# A nanobody interface on DNA-3-methyladenine glycosylase 1

The target was DNA-3-methyladenine glycosylase 1 from *Microbulbifer*, a DNA repair enzyme. The site was largely helical, mixing aromatic and aliphatic side chains with several arginines.

Target sequence: MRSFDDIEAPVIERFGSRKALDAELAKPKSKAVLRKVPDDRWLSEASRAVMQAGFNWTVVRKKWSRIEEIFHGFDLHHCAFMPDEGLEDVMKQDGMIRHWAKTKAIRDNATFFFELSRSHNGLGNYFASWEPTSYVENLRALQKGGSRLGGRTGQIFLRRMGVDSPIFSPDMVLALVREGVVLKSPSSKKDLTAVQEALTQWQSESKRSLNEISQILAYSVG

Starting nanobody: QVQLVESGGGSVQAGGSLRLSCAASGYLLKRSAIAWFRQAPGKGDERVAVIFRRTGVANYADSVKGRFTISQDNAKNTVYLQMNSLKPEDTALYYCASGVDGGFDELFENWGQGTQVTVSS

Structure prediction before any mutation:
């Protein structure tokens, strides 16, 4: 794989200068900001990402205020202890998106987040503990413990919340293949380990967040 | 909260041109990107163009490259999509959206209602 300076040089030229490119890049929130985010906001955004996956984003967004009411503001205790009968009742409410597996995933993710919150004294502390050098390990733990947070859905959730995270978009995957990191979209432990090693090396070279590395990789293909 | 209002849609013969406008009101972050998306019947959303508000840098889908031009008037908080050499497959509901990260469609969170473009063969 090339150095990150070599990868970003054409992107810098396209934007006119390093300063101009840097002004257009989204950055993660600080750890202090993440620690202050209440648990219900983490559950709400994870749930929204699950509902939007493979579906019309605008429909989900327009309904979200009502869905917040249906789920009692995504109070973590309320959602985590909702029985299947409660989920069936939710499915009948006006304004709900009628998708059983995704609705069940909200409760299952609430259960998972409840355990994380207890063991970390808040989800904000858990997500603020993520470091770029252990990103793939943390992503895999999120995917294994959660429901329907695999693939890009989990990464979209993380990026929307301001956690330092790439998105394995088609363009980023094309960049990873071009650089010889993987042969195809990473899914195996071996592939994800290779991706972690590449991200760690590029972060060390550039001093950039994973957010910024992901954006620059995507722009380098398009 | 940013509000986005599209205008300029309509019907046109193949080979014709239309100019869409996206007027923004309310708070608009200077780091925001503005994109035009389209939704054809039975298809998902396609981002056809994006402009990075601070630099004016633009990016285009391959399907519209060379035919569509995105531009902005920052004094009016308005983004334009000039659509030339229109084809029947350009028929869609067009809407603009704003986001803090122009590289990923899923990060455009503020969307307008849309304006219909219909291209007759």
């Amino acid at each position: 794989m090339r150095s990150f300076d070599d990868i970003e040089a054409p992107v810098i030229e396209r934007f006119g200068s390093r300063k101009a490119l840097d002004a257009e890049l989204a950055k993660p929130k600080s750890k202090a900001v993440l620690r202050k985010v209440p648990d219900d906001r983490w559950l709400s955004e994870a749930s929204r990402a699950v509902m939007q996956a493979g579906f019309n984003w605008t429909v989900v967004r327009k309904k979200w205020s009502r869905i917040e009411e249906i789920f009692h503001g995504f109070d973590l205790h309320h959602c985590a202890f909702m029985p299947d009968e409660g989920l069936e009742d939710v499915m009948k409410q006006d304004g709900m998106i009628r998708h059983w597996a995704k609705t069940k995933a909200i409760r299952d993710n609430a259960t998972f987040f409840f355990e994380l919150s207890r063991s970390h004294n808040g989800l904000g502390n858990y997500f603020a503990s993520w470091e770029p050098t252990s990103y793939v390990e943390n992503l895999r733990a999120l995917q294994k413990g959660g429901s329907r947070l695999g693939g890009r859905t989990g990464q979209i959730f993380l990026r929307r919340m301001g956690v330092d995270s790439p998105i394995f978009s088609p363009d980023m995957v094309l960049a990873l293949v071009r650089e010889g990191v993987v042969l195809k979209s990473p899914s195996s432990k071996k592939d994800l380990t290779a991706v972690q090693e590449a991200l760690t090396q590029w972060q060390s070279e550039s001093k950039r967040s994973l957010n910024e590395i992901s954006q620059i990789l995507a722009y380098s293909v398009g | 909260q940013v509000q986005l209002v599209e205008s300029g849609g309509g019907s046109v013969q193949a080979g014709g041109s239309l100019r869409l406008s996206c007027a923004a009101s309310g708070y608009l972050l200077k780091r925001s990107a503005i994109a035009w998306f389209r939704q054809a019947p039975g298809k998902g959303d396609e981002r056809v163009a994006v402009i990075f508000r601070r630099t004016g840098v633009a990016n285009y889908a391959d399907s519209v490259k060379g035919r569509f031009t995105i531009s902005q008037d920052n004094a009016k908080n308005t983004v334009y999509l000039q659509m030339n050499s229109l084809k029947p497959e350009d028929t869609a509901l067009y809407y603009c959206a704003s986001g803090v990260d122009g590289g990923f469609d899923e990060l455009f969170e503020n969307w307008g209602q849309g304006t219909q473009v219909t291209v007759s063969s």

Nothing was measured experimentally; all structures and binding effects were computational predictions. Numbering is sequential along each chain, with no antibody scheme applied.

Initially, the nanobody's second complementarity-determining region (CDR2) lay against target Phe15 and Glu24, while CDR3 spanned target Trp57, Arg152, Arg159, Arg160 and Tyr219. A script made each candidate from the parent, meaning the best design so far, and the two were compared.

## CDR1 and CDR2 beside target Glu24

The candidate R31N/T55D/V57S was predicted to be severely damaging, and no reliable pose emerged. In the parent, binder Arg31 had only grazed the target, but Thr55 had hydrogen-bonded to target Glu24 and Val57 had rested on target Phe15. An aspartate might repel Glu24, and serine offers less nonpolar surface, although neither effect was isolated.

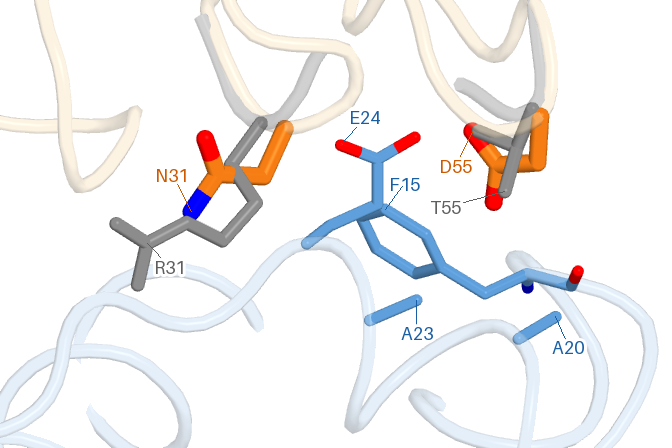
R31N/T55D is laid onto the parent's pose near target Phe15, Ala23 and Glu24, with old side chains gray, new ones orange and target residues blue. The close-ups each come from a single predicted structure, whose polar contacts are dashed; the description keeps to bonds found in a majority of the models.

The replacement S32K left predicted affinity about level. Binder Ser32 had no steady contact, whereas lysine hydrogen-bonded to the backbone of target Ala23 and lay against Glu24 and Leu25. The added contacts brought no clear benefit, and the parent was retained.

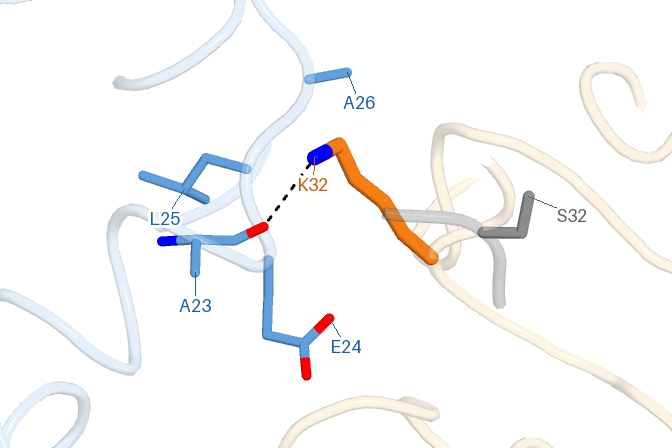
S32K is shown beside target Ala23, Glu24 and Leu25.

## CDR3 and its supporting loops

With E106A, predicted affinity fell. Alanine preserved contact with target Ile156 and a backbone hydrogen bond to Arg160, but gave up the glutamate's salt bridge to target Arg152 and its packing on Trp57. These losses, along with fewer CDR2 contacts, plausibly explained the decline in this background.

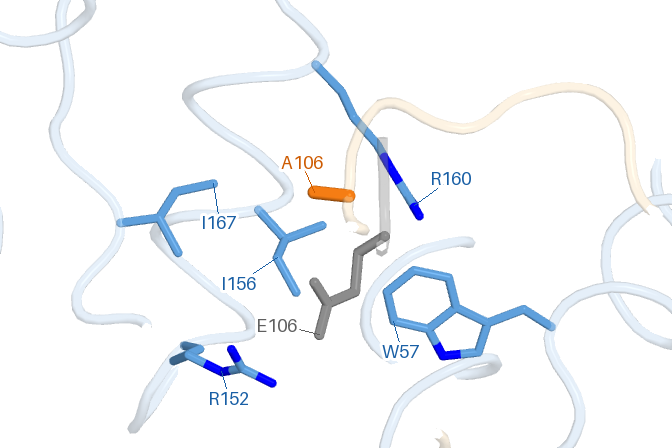
E106A is shown among target Trp57, Arg152, Ile156 and Arg160.

V100R was also predicted to be damaging. Binder Val100 had only brushed target Ala26, and arginine found no firm partner either. Elsewhere, binder Glu109 packed against target Arg160 but approached the like-charged Glu45. The contacts gave no clear explanation.

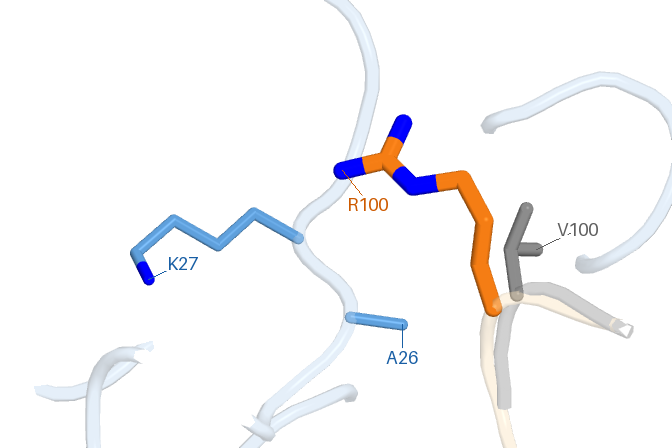
V100R is shown near target Ala26 and Lys27.

For L29G/S32K/E106A, predicted affinity rose, and this candidate became the parent. Binder Lys32 again reached target Ala23 and Glu24. Binder Ala106 now kept contact with target Trp57, while binder Phe104 left target Gln215 and gained Arg152 and Ile156. Binder position 29 had no steady contact before or after. Glycine may have let the loops settle differently, but it was never tested alone. A replacement that was costly by itself could thus belong to a favorable combination.

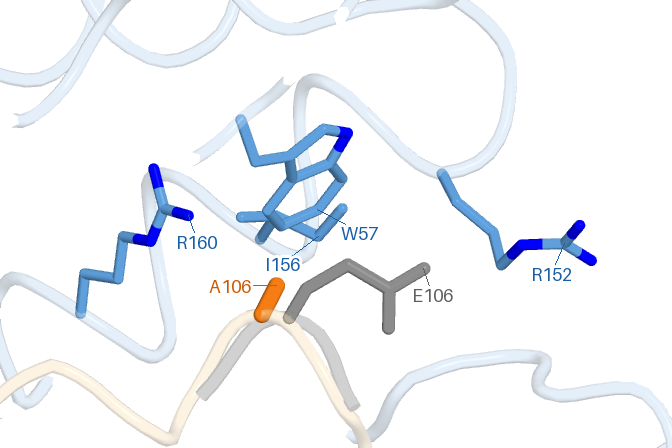
E106A is shown with target Trp57, Arg152, Ile156 and Arg160.

G102A was predicted to be advantageous and was carried forward. Both residues only skimmed target Tyr219, and binder Asp101 lost its packing on target Gln215, so the contacts did not explain the gain. Because alanine restricts the backbone more than glycine does, it may have steadied CDR3.

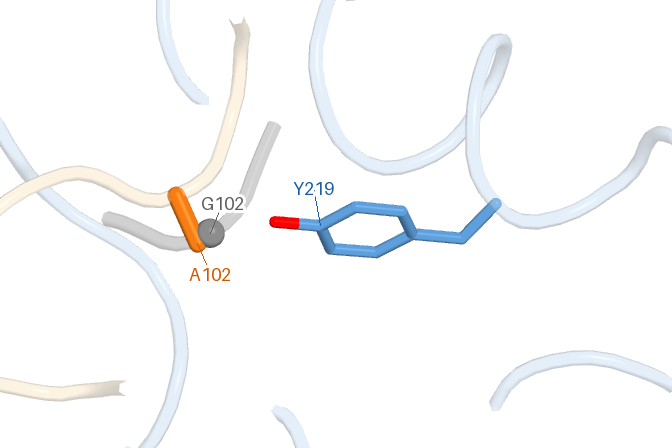
G102A is shown next to target Tyr219.

Predicted affinity fell steeply with D101L, for which no dependable pose was found. Binder Asp101 had rested on target Ala26 and formed a salt bridge with Arg159. Leucine is similarly branched but uncharged, which suggested that the charge pairing mattered.

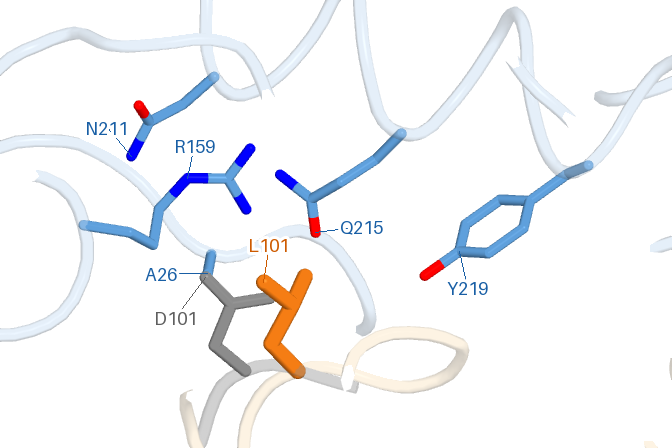
D101L is shown near target Ala26, Arg159 and Gln215.

The combination R54S/D105L/A106F/L107N was predicted to be highly damaging, and the pose shifted. Binder Leu105 met target Ile167 instead of Trp57, binder Phe106 had no steady contact, and binder Asn107 lacked leucine's packing on target Arg159 and Ile167. Binder Ser54 still hydrogen-bonded to target Glu24, but binder Thr55 no longer did. So broad a rearrangement could not be traced to one replacement.

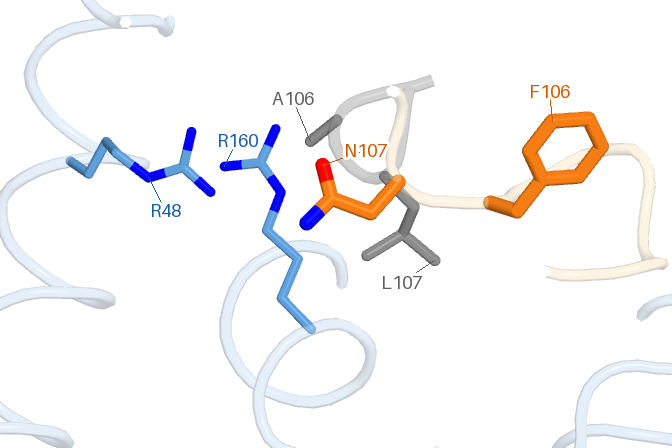
A106F/L107N is shown near target Arg48 and Arg160, with the parent laid onto the new pose.

With K30D/V100R/G103S/F104D, predicted affinity rose, and all four replacements entered the parent. Binder Asp104 kept phenylalanine's contacts with target Ile167 and Ser169 and formed a salt bridge to Arg152, the former partner of binder Glu106. Binder Ser103 packed against target Gln215 and Tyr219, which glycine had scarcely reached, and binder Ala102 gained a backbone hydrogen bond to that tyrosine.

Binder Arg100, earlier without a firm partner, now hydrogen-bonded to the backbone of target Arg160, while binder position 30 remained without steady contact. A more polar CDR3 appeared to suit this charged surface, although the credit could not be divided.

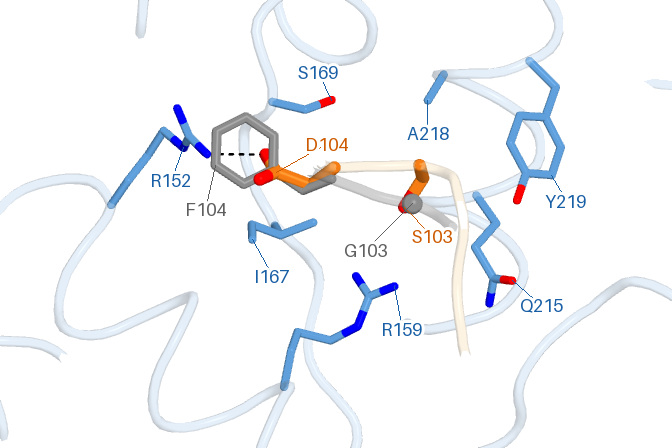
G103S/F104D is shown among target Arg152, Ile167, Ser169, Gln215 and Tyr219.

## CDR2 and the neighboring loops

K32Y/T55R/A106I brought a large fall in predicted affinity. Binder Tyr32 lost lysine's hydrogen bond to target Ala23, and binder Arg55 kept only target Ala20, losing threonine's contacts with Phe15 and Glu24. A positive charge near a glutamate therefore did not guarantee a salt bridge. Binder Ile106 packed more widely than alanine, adding target Gln52 and Arg160, but its own effect was unresolved.

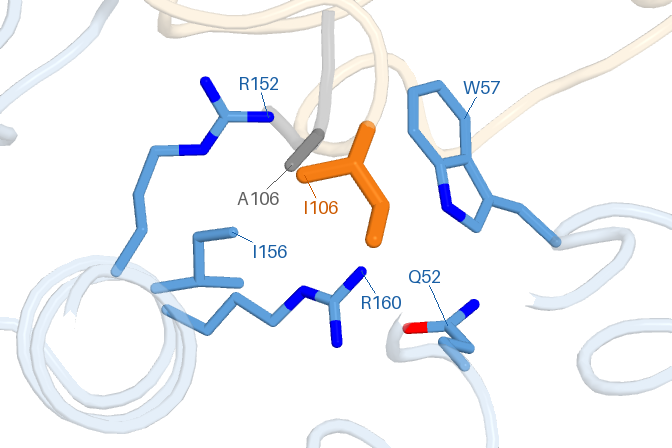
A106I is shown among target Gln52, Trp57, Ile156 and Arg160.

The candidate R31V/I34M/T55S/R100K was predicted to be tolerated, with little change, and was not adopted. Binder positions 31 and 34 made no steady contacts. Binder Ser55 lost packing on target Phe15 and Ala20 but preserved the hydrogen bonds to Glu24, suggesting that the hydroxyl was the useful feature. Binder Lys100 gave up the bond to target Arg160, perhaps offset by new contacts such as a hydrogen bond from binder Asn59 to target Arg14.

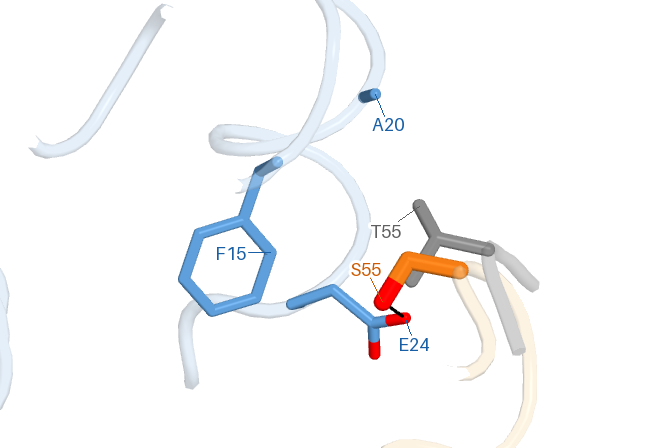
T55S is shown beside target Phe15, Ala20 and Glu24.

Predicted affinity held about steady with R54K, and the parent stayed. Lysine lost arginine's packing on target Glu24 but kept the backbone hydrogen bond to it and the contact with Ala23. The guanidinium group thus seemed dispensable.

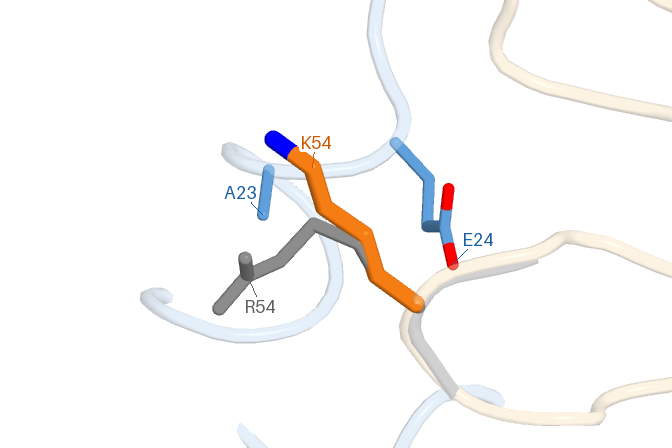
R54K is shown beside target Ala23 and Glu24.

## The surface around target Tyr219

F52L/A102K/D105P/L107I was predicted to be damaging. Binder Leu52 and Ile107 kept their predecessors' partners, and binder Pro105 settled against target Trp57. However, binder Lys102 packed on target Tyr219 without alanine's backbone hydrogen bond, and neighboring binder Ser103 and Asp104 lost contacts. Disturbance of this stretch was a plausible cause, though no replacement was isolated.

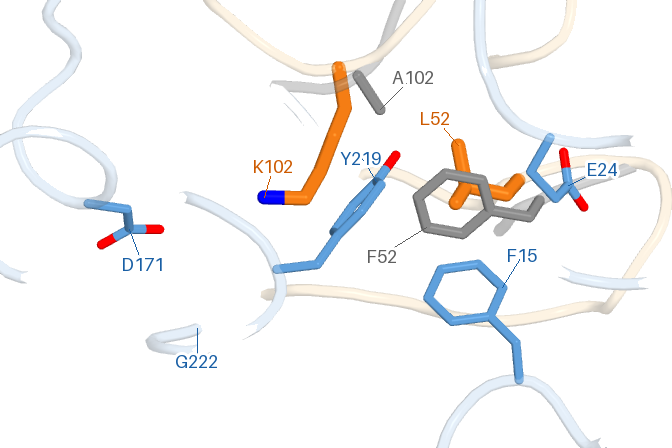
F52L/A102K is shown near target Phe15, Glu24 and Tyr219.

For K32S/S103F/D104F/A106G, predicted affinity fell sharply. Binder Ser32 and Phe104 made no steady contacts, removing the hydrogen bond to target Ala23 and the salt bridge to Arg152. Binder Phe103 kept target Tyr219 but not Gln215, and binder Gly106 merely grazed target Trp57. Since Phe104 had packed well in earlier parents, its fit probably depended on its neighbors.

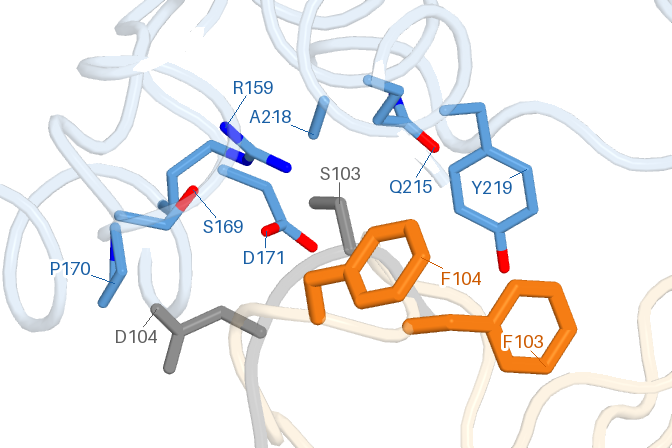
S103F/D104F is shown near target Ser169, Gln215 and Tyr219.

The replacement D101H was predicted to be strongly damaging. Histidine retained contact with target Ala26 and Gln215 and even hydrogen-bonded to Arg159, but the salt bridge was gone. Together with D101L, this implied that the position needed a negative charge, for which neither packing nor a hydrogen bond could substitute.

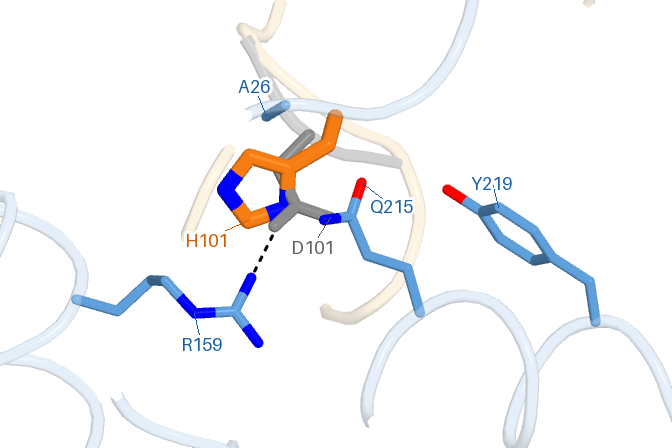
D101H is shown among target Ala26, Arg159 and Gln215.

With F52Y, predicted affinity fell far below the parent's. Tyrosine touched the same target residues as phenylalanine: Phe15, Glu24 and Tyr219. Yet binder Ala102 lost its hydrogen bond to target Tyr219, binder Ser103 lost its packing there, and binder Asp104 left target Ser169. The added hydroxyl may have unsettled the junction of CDR2 and CDR3.

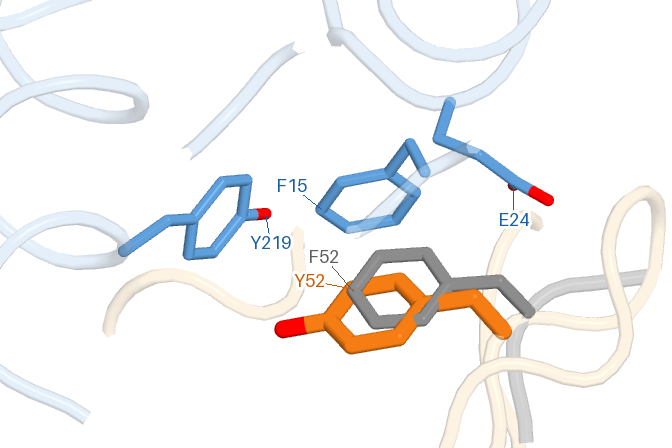
F52Y is shown among target Phe15, Glu24 and Tyr219.

## The interface as a whole

The best design carried L29G/K30D/S32K/V100R/G102A/G103S/F104D/E106A. Its predicted affinity was far above that of the starting nanobody, and its interface was modelled with confidence.

Final nanobody: QVQLVESGGGSVQAGGSLRLSCAASGYLGDRKAIAWFRQAPGKGDERVAVIFRRTGVANYADSVKGRFTISQDNAKNTVYLQMNSLKPEDTALYYCASGRDASDDALFENWGQGTQVTVSS

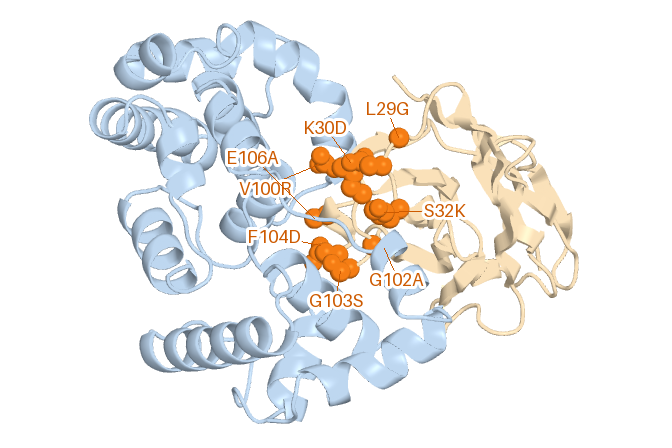
The final complex is shown with the target pale blue, the binder pale orange and side chains that differ from the start as orange spheres.

The predictions favored a CDR3 that paired acids with target arginines: most clearly binder Asp101 with Arg159, alongside Asp104 with Arg152 and the unvaried Glu109 with Arg48 and Arg160. Small binder residues fitted around them, with Ala102 and Ser103 against target Tyr219 and Ala106 against target Trp57 and Ile156. Binder Ala106 and Arg100 were favored only within combinations.

Outside CDR3, the predictions favored phenylalanine at binder position 52 and a small hydroxyl-bearing residue at 55, facing target Glu24. Either arginine or lysine served at binder position 54, and Lys32 added contacts without a benefit of its own.

The clearest changes to avoid were removing the charge at binder position 101 and adding a hydroxyl at 52. Combinations placing bulky side chains at 55, 102, 103 or 106 were also disfavored, though their individual effects remained uncertain.